# Designing a nanobody against a bacterial glutaredoxin family protein

The target is a bacterial glutaredoxin family protein: MLMLTLTLFHTDGCHLCEQAWALVEQAGLAGRTRRCDILDDADWLEAYRVRIPVVRDEAGRELGWPFTLAELQAWLAARE

The starting nanobody, numbered sequentially rather than by an antibody scheme, is: EVQLVESGGGLVQAGGSLRLSCVASGITIDDDNLAWYRQPPGNERDWVATIIGSVTLYADSVKGRFTVSRDNAKNTLYLQMNSLEPEDTATYYCWDQAHRIWGQGTLVTVSS

Every structure and every effect on binding described here is a computed prediction, not a measurement.

## Trial 1: Gln97Arg

Does Gln97Arg, in the binder's CDR3, hurt or help binding? It is predicted to hurt. Gln97 rests against target Arg51 and hydrogen bonds to the backbone of target Trp65, whereas the arginine variant cannot be placed reliably. A longer, positive side chain may fit poorly into the interface as it stands. The starting design remains the best design so far.

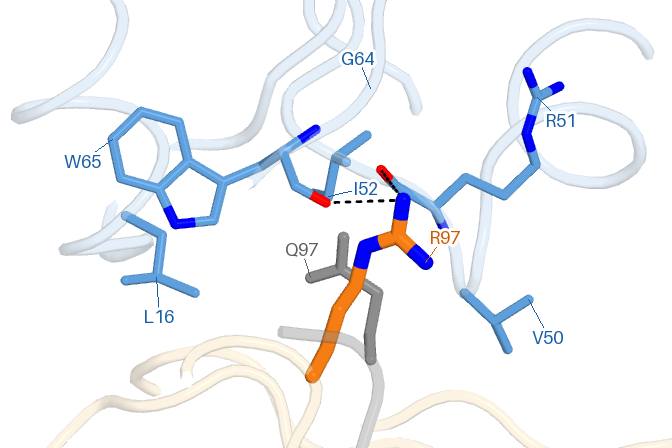
Gln97Arg, with the old side chain in gray, the new one in orange, and target residues including Arg51 and Trp65 in blue. Only one of the repeated predictions is pictured each time, with dashes for its possible hydrogen bonds; the description keeps to bonds found in a majority of the models.

## Trial 2: Arg100Ser

Is Arg100Ser, also in CDR3, likely to harm binding? No, it is predicted to be neutral. Arg100 only grazes target Gly64, Trp65 and Pro66, and serine makes no lasting contact, so there seems to be little to lose. Arg100 stays.

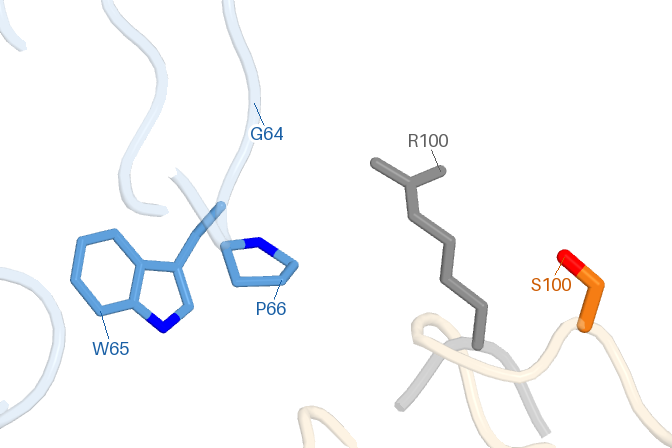
Arg100Ser beside target Gly64, Trp65 and Pro66.

## Trial 3: Gly53Ser

Is Gly53Ser, in the binder's CDR2, harmful or helpful? Neither, according to the prediction. Glycine just brushes target Gly13. Serine lies against target Cys14 and His15 and hydrogen bonds to both the backbone and side chain of His15. Binder Thr50 and Val55 also reach target Val50 and Thr11, respectively. The contacts do not explain why these additions bring no gain, and Gly53 stays.

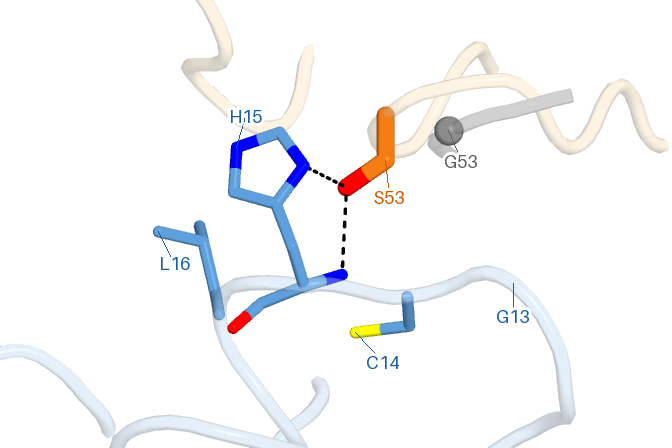
Gly53Ser with target Gly13, Cys14, His15 and Leu16.

## Trial 4: Thr50Ser

Does Thr50Ser, in CDR2, strengthen or weaken the complex? It is expected to do neither. Threonine lightly touches target Arg49 and Val50, while serine hydrogen bonds to the Arg49 backbone. Binder Asn33 and Ala35 gain contact with target Val50, but binder Ile52 leaves target Cys14. The gains and the loss may offset each other, and Thr50 is retained.

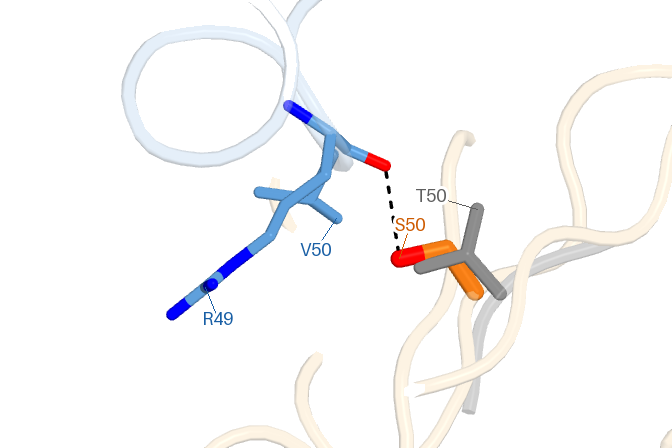
Thr50Ser next to target Arg49 and Val50.

## Trial 5: Arg100Tyr

Is Arg100Tyr likely to harm binding? No, the computed result is about the same. Tyrosine gives up arginine's faint contact with target Gly64, Trp65 and Pro66 and finds no steady partner for its ring. Binder Gln97 gains a hydrogen bond to the backbone of target Arg51, without evident benefit. The replacement is not kept.

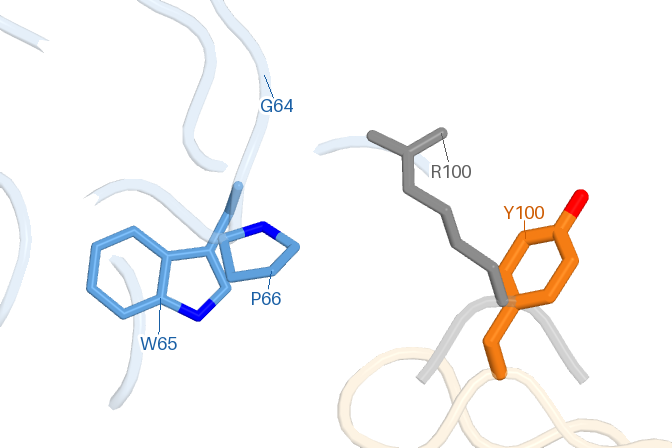
Arg100Tyr near target Gly64, Trp65 and Pro66.

## Trial 6: Asn33Asp

Is Asn33Asp, in the binder's CDR1, harmful or helpful? Harmful, as modelled. Asn33 hydrogen bonds to the backbone of target Ile52, and the aspartate variant has no dependable binding arrangement. Aspartate is similar in size but charged and unable to donate a hydrogen bond, either of which could be costly at a sheltered site. Asn33 stays.

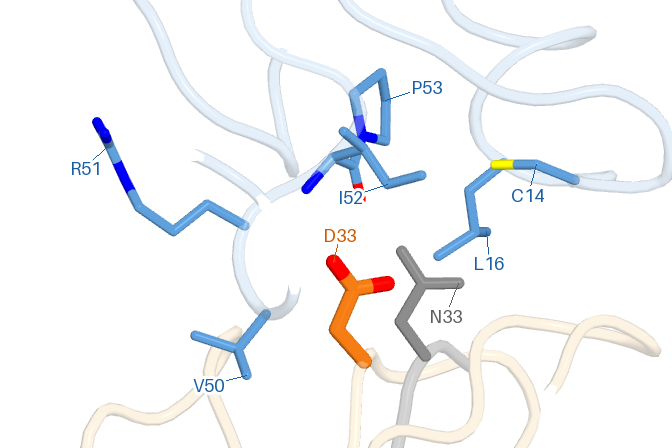
Asn33Asp among target residues including Val50, Arg51 and Ile52.

## Trial 7: Ala35Glu

Does Ala35Glu, in CDR1, strengthen or weaken the complex? It is predicted to weaken it. Alanine sits just within reach of target Val50, and with glutamate the binder's placement becomes uncertain. A larger, charged group probably suits this nonpolar neighbor poorly. Ala35 is retained.

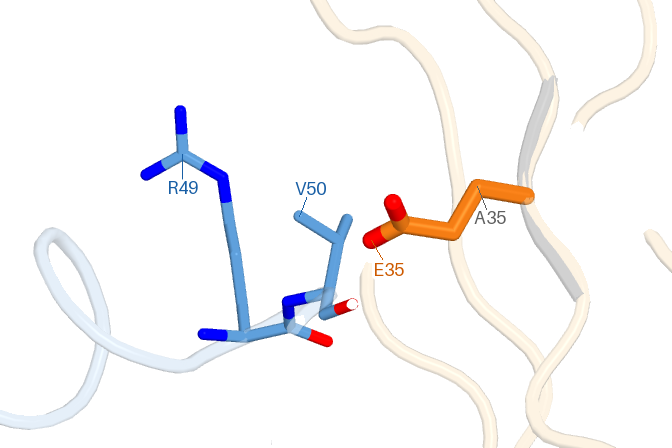
Ala35Glu overlaid on the earlier design's pose, with target Arg49 and Val50.

## Trial 8: Asn33Met

Does Asn33Met hurt or help binding? It hurts in the prediction. Methionine cannot reproduce asparagine's hydrogen bond to the backbone of target Ile52, and no convincing complex emerges. Its long, flexible side chain may not pack well enough to compensate. The starting design is still the best design so far.

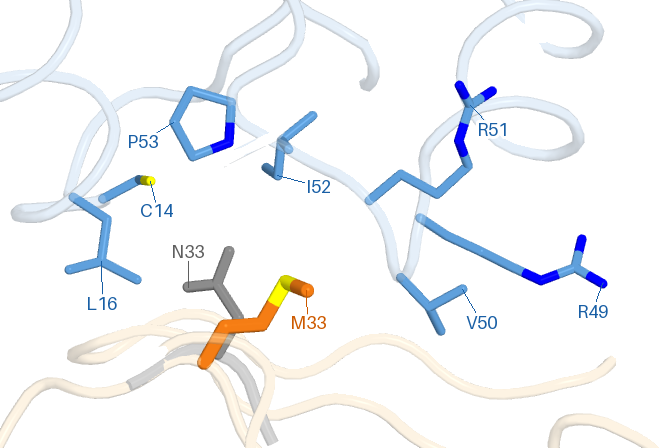
Asn33Met with target residues including Leu16, Val50 and Ile52.

## Trial 9: Leu57Ile

Is Leu57Ile, in CDR2, likely to harm binding? No, it is predicted to be beneficial. Leucine lies against target Leu45 and Arg49, while isoleucine meets Leu39 and Leu45, both in helical parts of the target. Branching closer to the backbone may fit these hydrophobic residues better. Binder Gln97 also gains a hydrogen bond to the backbone of target Arg51. This becomes the best design so far.

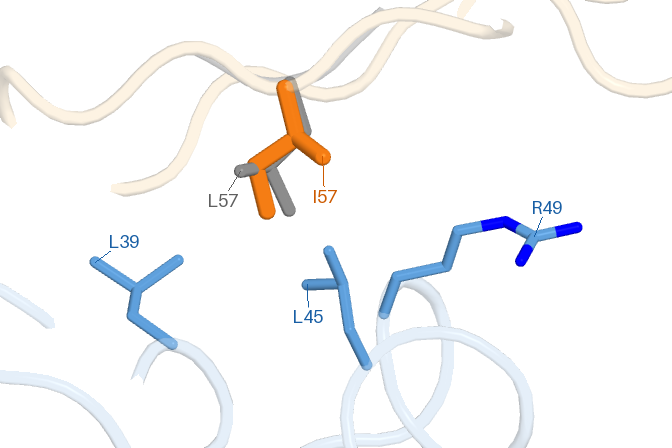
Leu57Ile beside target Leu39, Leu45 and Arg49.

## Trial 10: Gln97Arg

With Ile57 in the binder, is Gln97Arg harmful or helpful? Very harmful, by the prediction. Gln97 now hydrogen bonds to the backbones of target Arg51 and Ile52 and leans on Arg51. The arginine variant finds no trustworthy position, which suggests that it cannot take over those contacts in this setting. Gln97 stays.

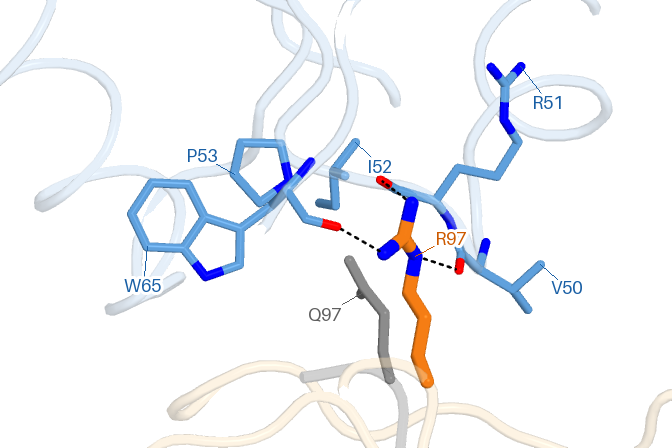
Gln97Arg with target Val50, Arg51, Ile52, Pro53 and Trp65.

## Trial 11: Gln97Asp

Does Gln97Asp strengthen or weaken the complex? As computed, it does neither. Glutamine's bonds to the backbones of target Arg51 and Ile52 disappear, and the binder shifts. Its Asp97, Asn33 and Thr50 gather against target Val50, with Asn33 bonding to that residue's backbone, while binder Ile52 leaves target Thr11. This looks like an even trade, and it is not carried forward.

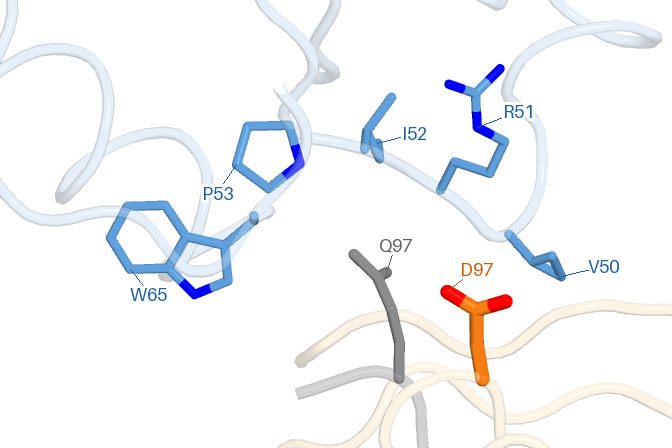
Gln97Asp near target residues including Val50, Arg51 and Ile52.

## Trial 12: Gly53Tyr

Does Gly53Tyr hurt or help binding? It is expected to hurt. Glycine skims target Gly13, and with tyrosine the complex is no longer modelled reliably. Since serine is tolerated here, the likely problem is the bulk of a ring so close to the target's loop. Gly53 remains.

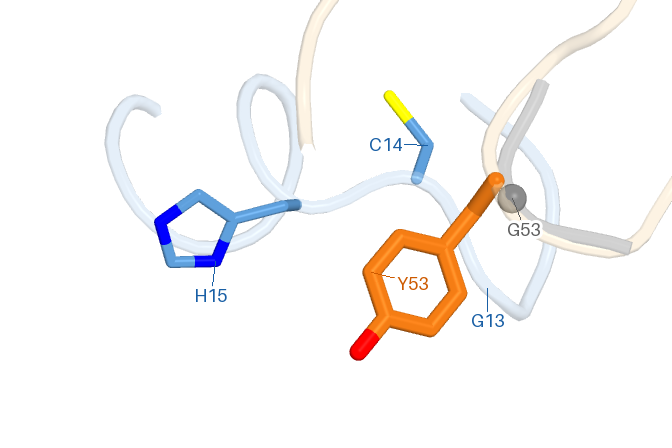
Gly53Tyr overlaid on the earlier design's pose, with target Gly13, Cys14 and His15.

## Trial 13: Asn33Leu

Is Asn33Leu likely to harm binding? No, the predicted effect is beneficial. The hydrogen bond to the backbone of target Ile52 gives way to hydrophobic contact with target Val50. Binder Thr50 now bonds to the backbone of target Arg49, and binder Val55 meets target Gly13. Packing is lost between binder Ile52 and target Thr11, and between binder Gln97 and target Arg51.

Given methionine's result in the starting design, leucine's shape probably matters as well as its nonpolar character. Leu33 joins Ile57 in the best design so far.

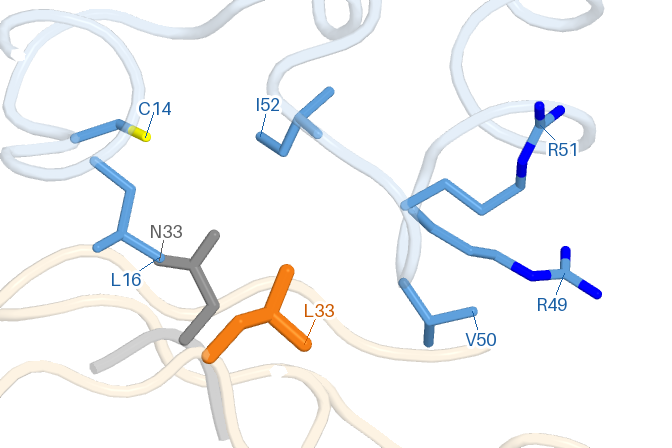
Asn33Leu among target residues including Arg49, Val50 and Ile52.

## Trial 14: Arg100Asn

Is Arg100Asn harmful or helpful? Harmful, the prediction suggests. In the current design Arg100 hydrogen bonds to the backbone of target Trp65, whereas asparagine holds no consistent contact. Serine and tyrosine may have been harmless earlier because there was no such bond to lose. Arg100 stays.

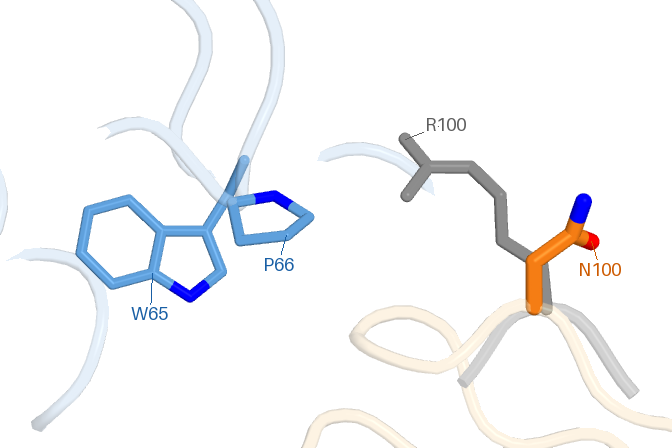
Arg100Asn beside target Trp65 and Pro66.

## Trial 15: Leu33Val

Does Leu33Val strengthen or weaken the complex? It greatly weakens the modelled complex. Valine touches target Val50 as leucine does, but binder Gln97 loses its bonds to the backbones of target Arg51 and Ile52 and turns to that of target Trp65. The shorter side chain may change how CDR3 sits against the target. Leu33 is retained.

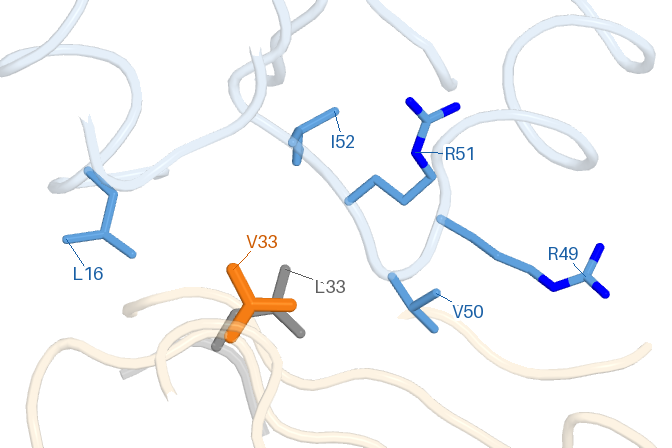
Leu33Val with target residues including Val50, Arg51 and Ile52.

## Trial 16: Gln97Arg

With Leu33 and Ile57 in the binder, does Gln97Arg hurt or help binding? It is predicted to help greatly. Glutamine bonds to the backbones of target Arg51 and Ile52 and rests on target Trp65. Arginine bonds to the backbones of target Val50, Arg51 and Ile52, a role suited to its broad head of hydrogen bond donors. Binder Asp31 and Tyr37 lose contact with target His15 and Val50, respectively.

Only Asn33Leu separates this variant from the one in trial 10, so arginine's value depends on binder position 33. Perhaps leucine frees a stretch of target backbone that asparagine occupied. Arg97 is carried forward.

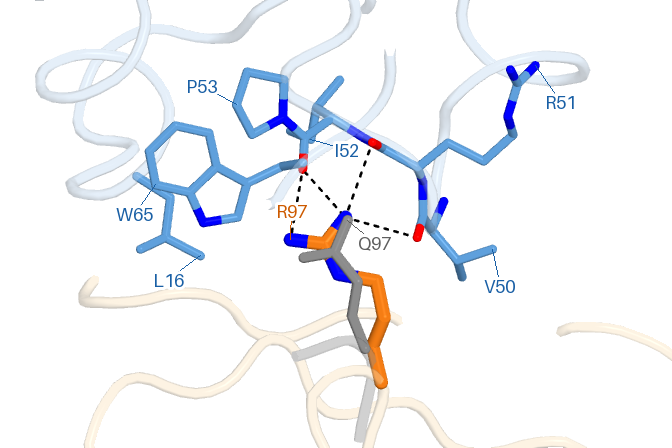
Gln97Arg among target residues including Val50, Arg51, Ile52 and Trp65.

## Trial 17: Leu33Glu

Is Leu33Glu likely to harm binding? Yes, the predicted harm is large. Leucine covers target Val50, while the glutamate variant has no credible docked position. Putting a charge against that valine probably costs hydrophobic packing and may also disturb binder Arg97. Leu33 stays.

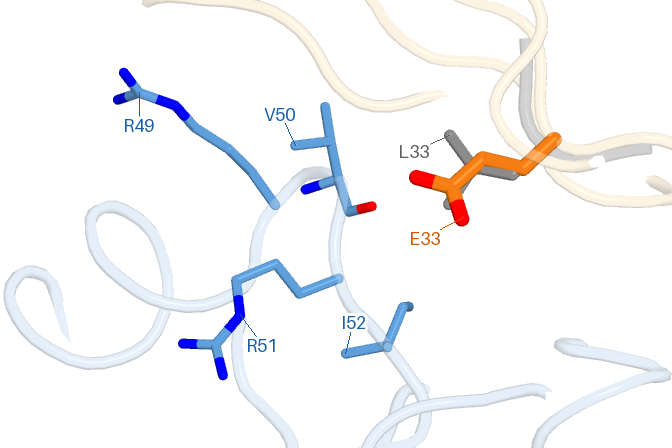
Leu33Glu overlaid on the earlier design's pose, with target Arg49, Val50, Arg51 and Ile52.

## Trial 18: Val55Ala

Is Val55Ala, in CDR2, harmful or helpful? Helpful, as computed. Valine simply rests on target Gly13. Alanine keeps that contact, and the backbones of binder Ala55 and Ser54 both gain hydrogen bonds to the Gly13 backbone. The smaller side chain seems to let the two loops draw closer. This becomes the best design so far.

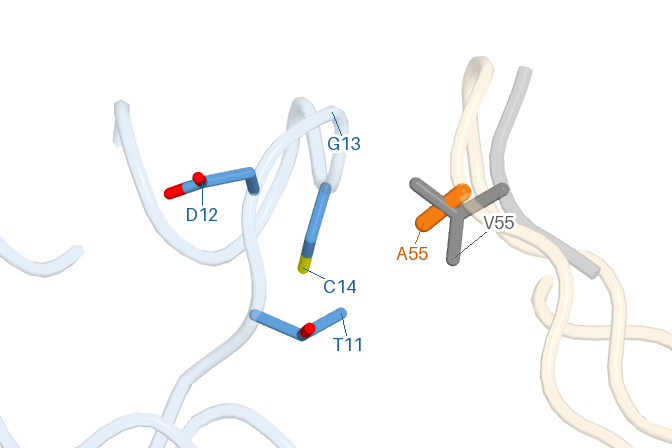
Val55Ala beside target Thr11, Asp12, Gly13 and Cys14.

## Trial 19: Ile57Gln

Does Ile57Gln strengthen or weaken the complex? It is predicted to weaken it severely. Isoleucine sits against target Leu39, and with glutamine no reliable arrangement is found. A polar amide is probably a poor match for a patch that accepts both leucine and isoleucine. Ile57 stays.

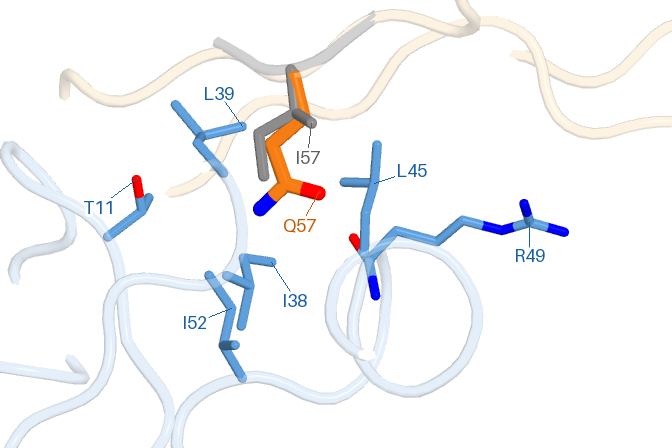
Ile57Gln overlaid on the earlier design's pose, with target residues including Ile38, Leu39 and Leu45.

## What does this target want from a binder?

The best design overall carries Asn33Leu+Val55Ala+Leu57Ile+Gln97Arg. Its interface is modelled with confidence, and it is predicted to bind far better than the starting nanobody.

Its sequence is: EVQLVESGGGLVQAGGSLRLSCVASGITIDDDLLAWYRQPPGNERDWVATIIGSATIYADSVKGRFTVSRDNAKNTLYLQMNSLEPEDTATYYCWDRAHRIWGQGTLVTVSS

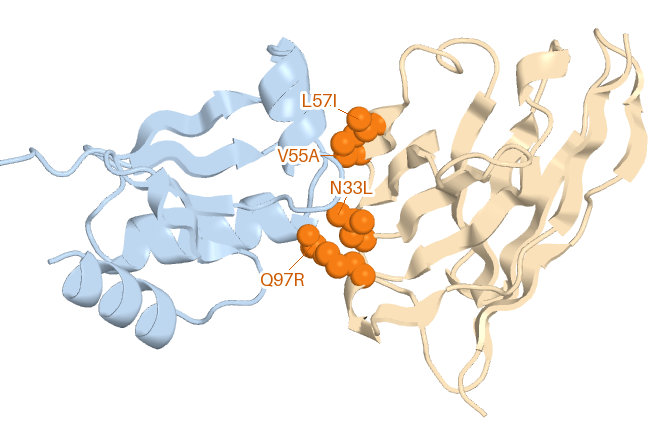
The whole final complex, with the target in pale blue, the binder in pale orange and the side chains that differ from the start as orange spheres.

The predictions favor a binder that grips the target loop from Arg49 to Ile52 through both packing and bonds to its backbone. Binder Leu33 and Trp95 cover target Val50, binder Trp47 and Thr50 hold target Arg49, and binder Arg97 hydrogen bonds along the loop. Leucine at 33 and arginine at 97 belong together, since the arginine is unfavorable when position 33 is asparagine.

In CDR2, they favor hydrophobic isoleucine at 57 against target Leu39, and a small alanine at 55, where the binder's backbone pairs with that of target Gly13. Binder Ile52 adds nonpolar contact with target Cys14 and Leu16.

They disfavor acidic residues at binder position 33, as well as methionine and valine, so hydrophobicity alone seems insufficient there. They also argue against glutamate at 35, a bulky ring at 53, a polar amide at 57, and giving up Arg100 once it bonds to target Trp65. Extra contacts alone do not ensure a better prediction, and a replacement that fails in one design can be worth retrying after a neighbor changes.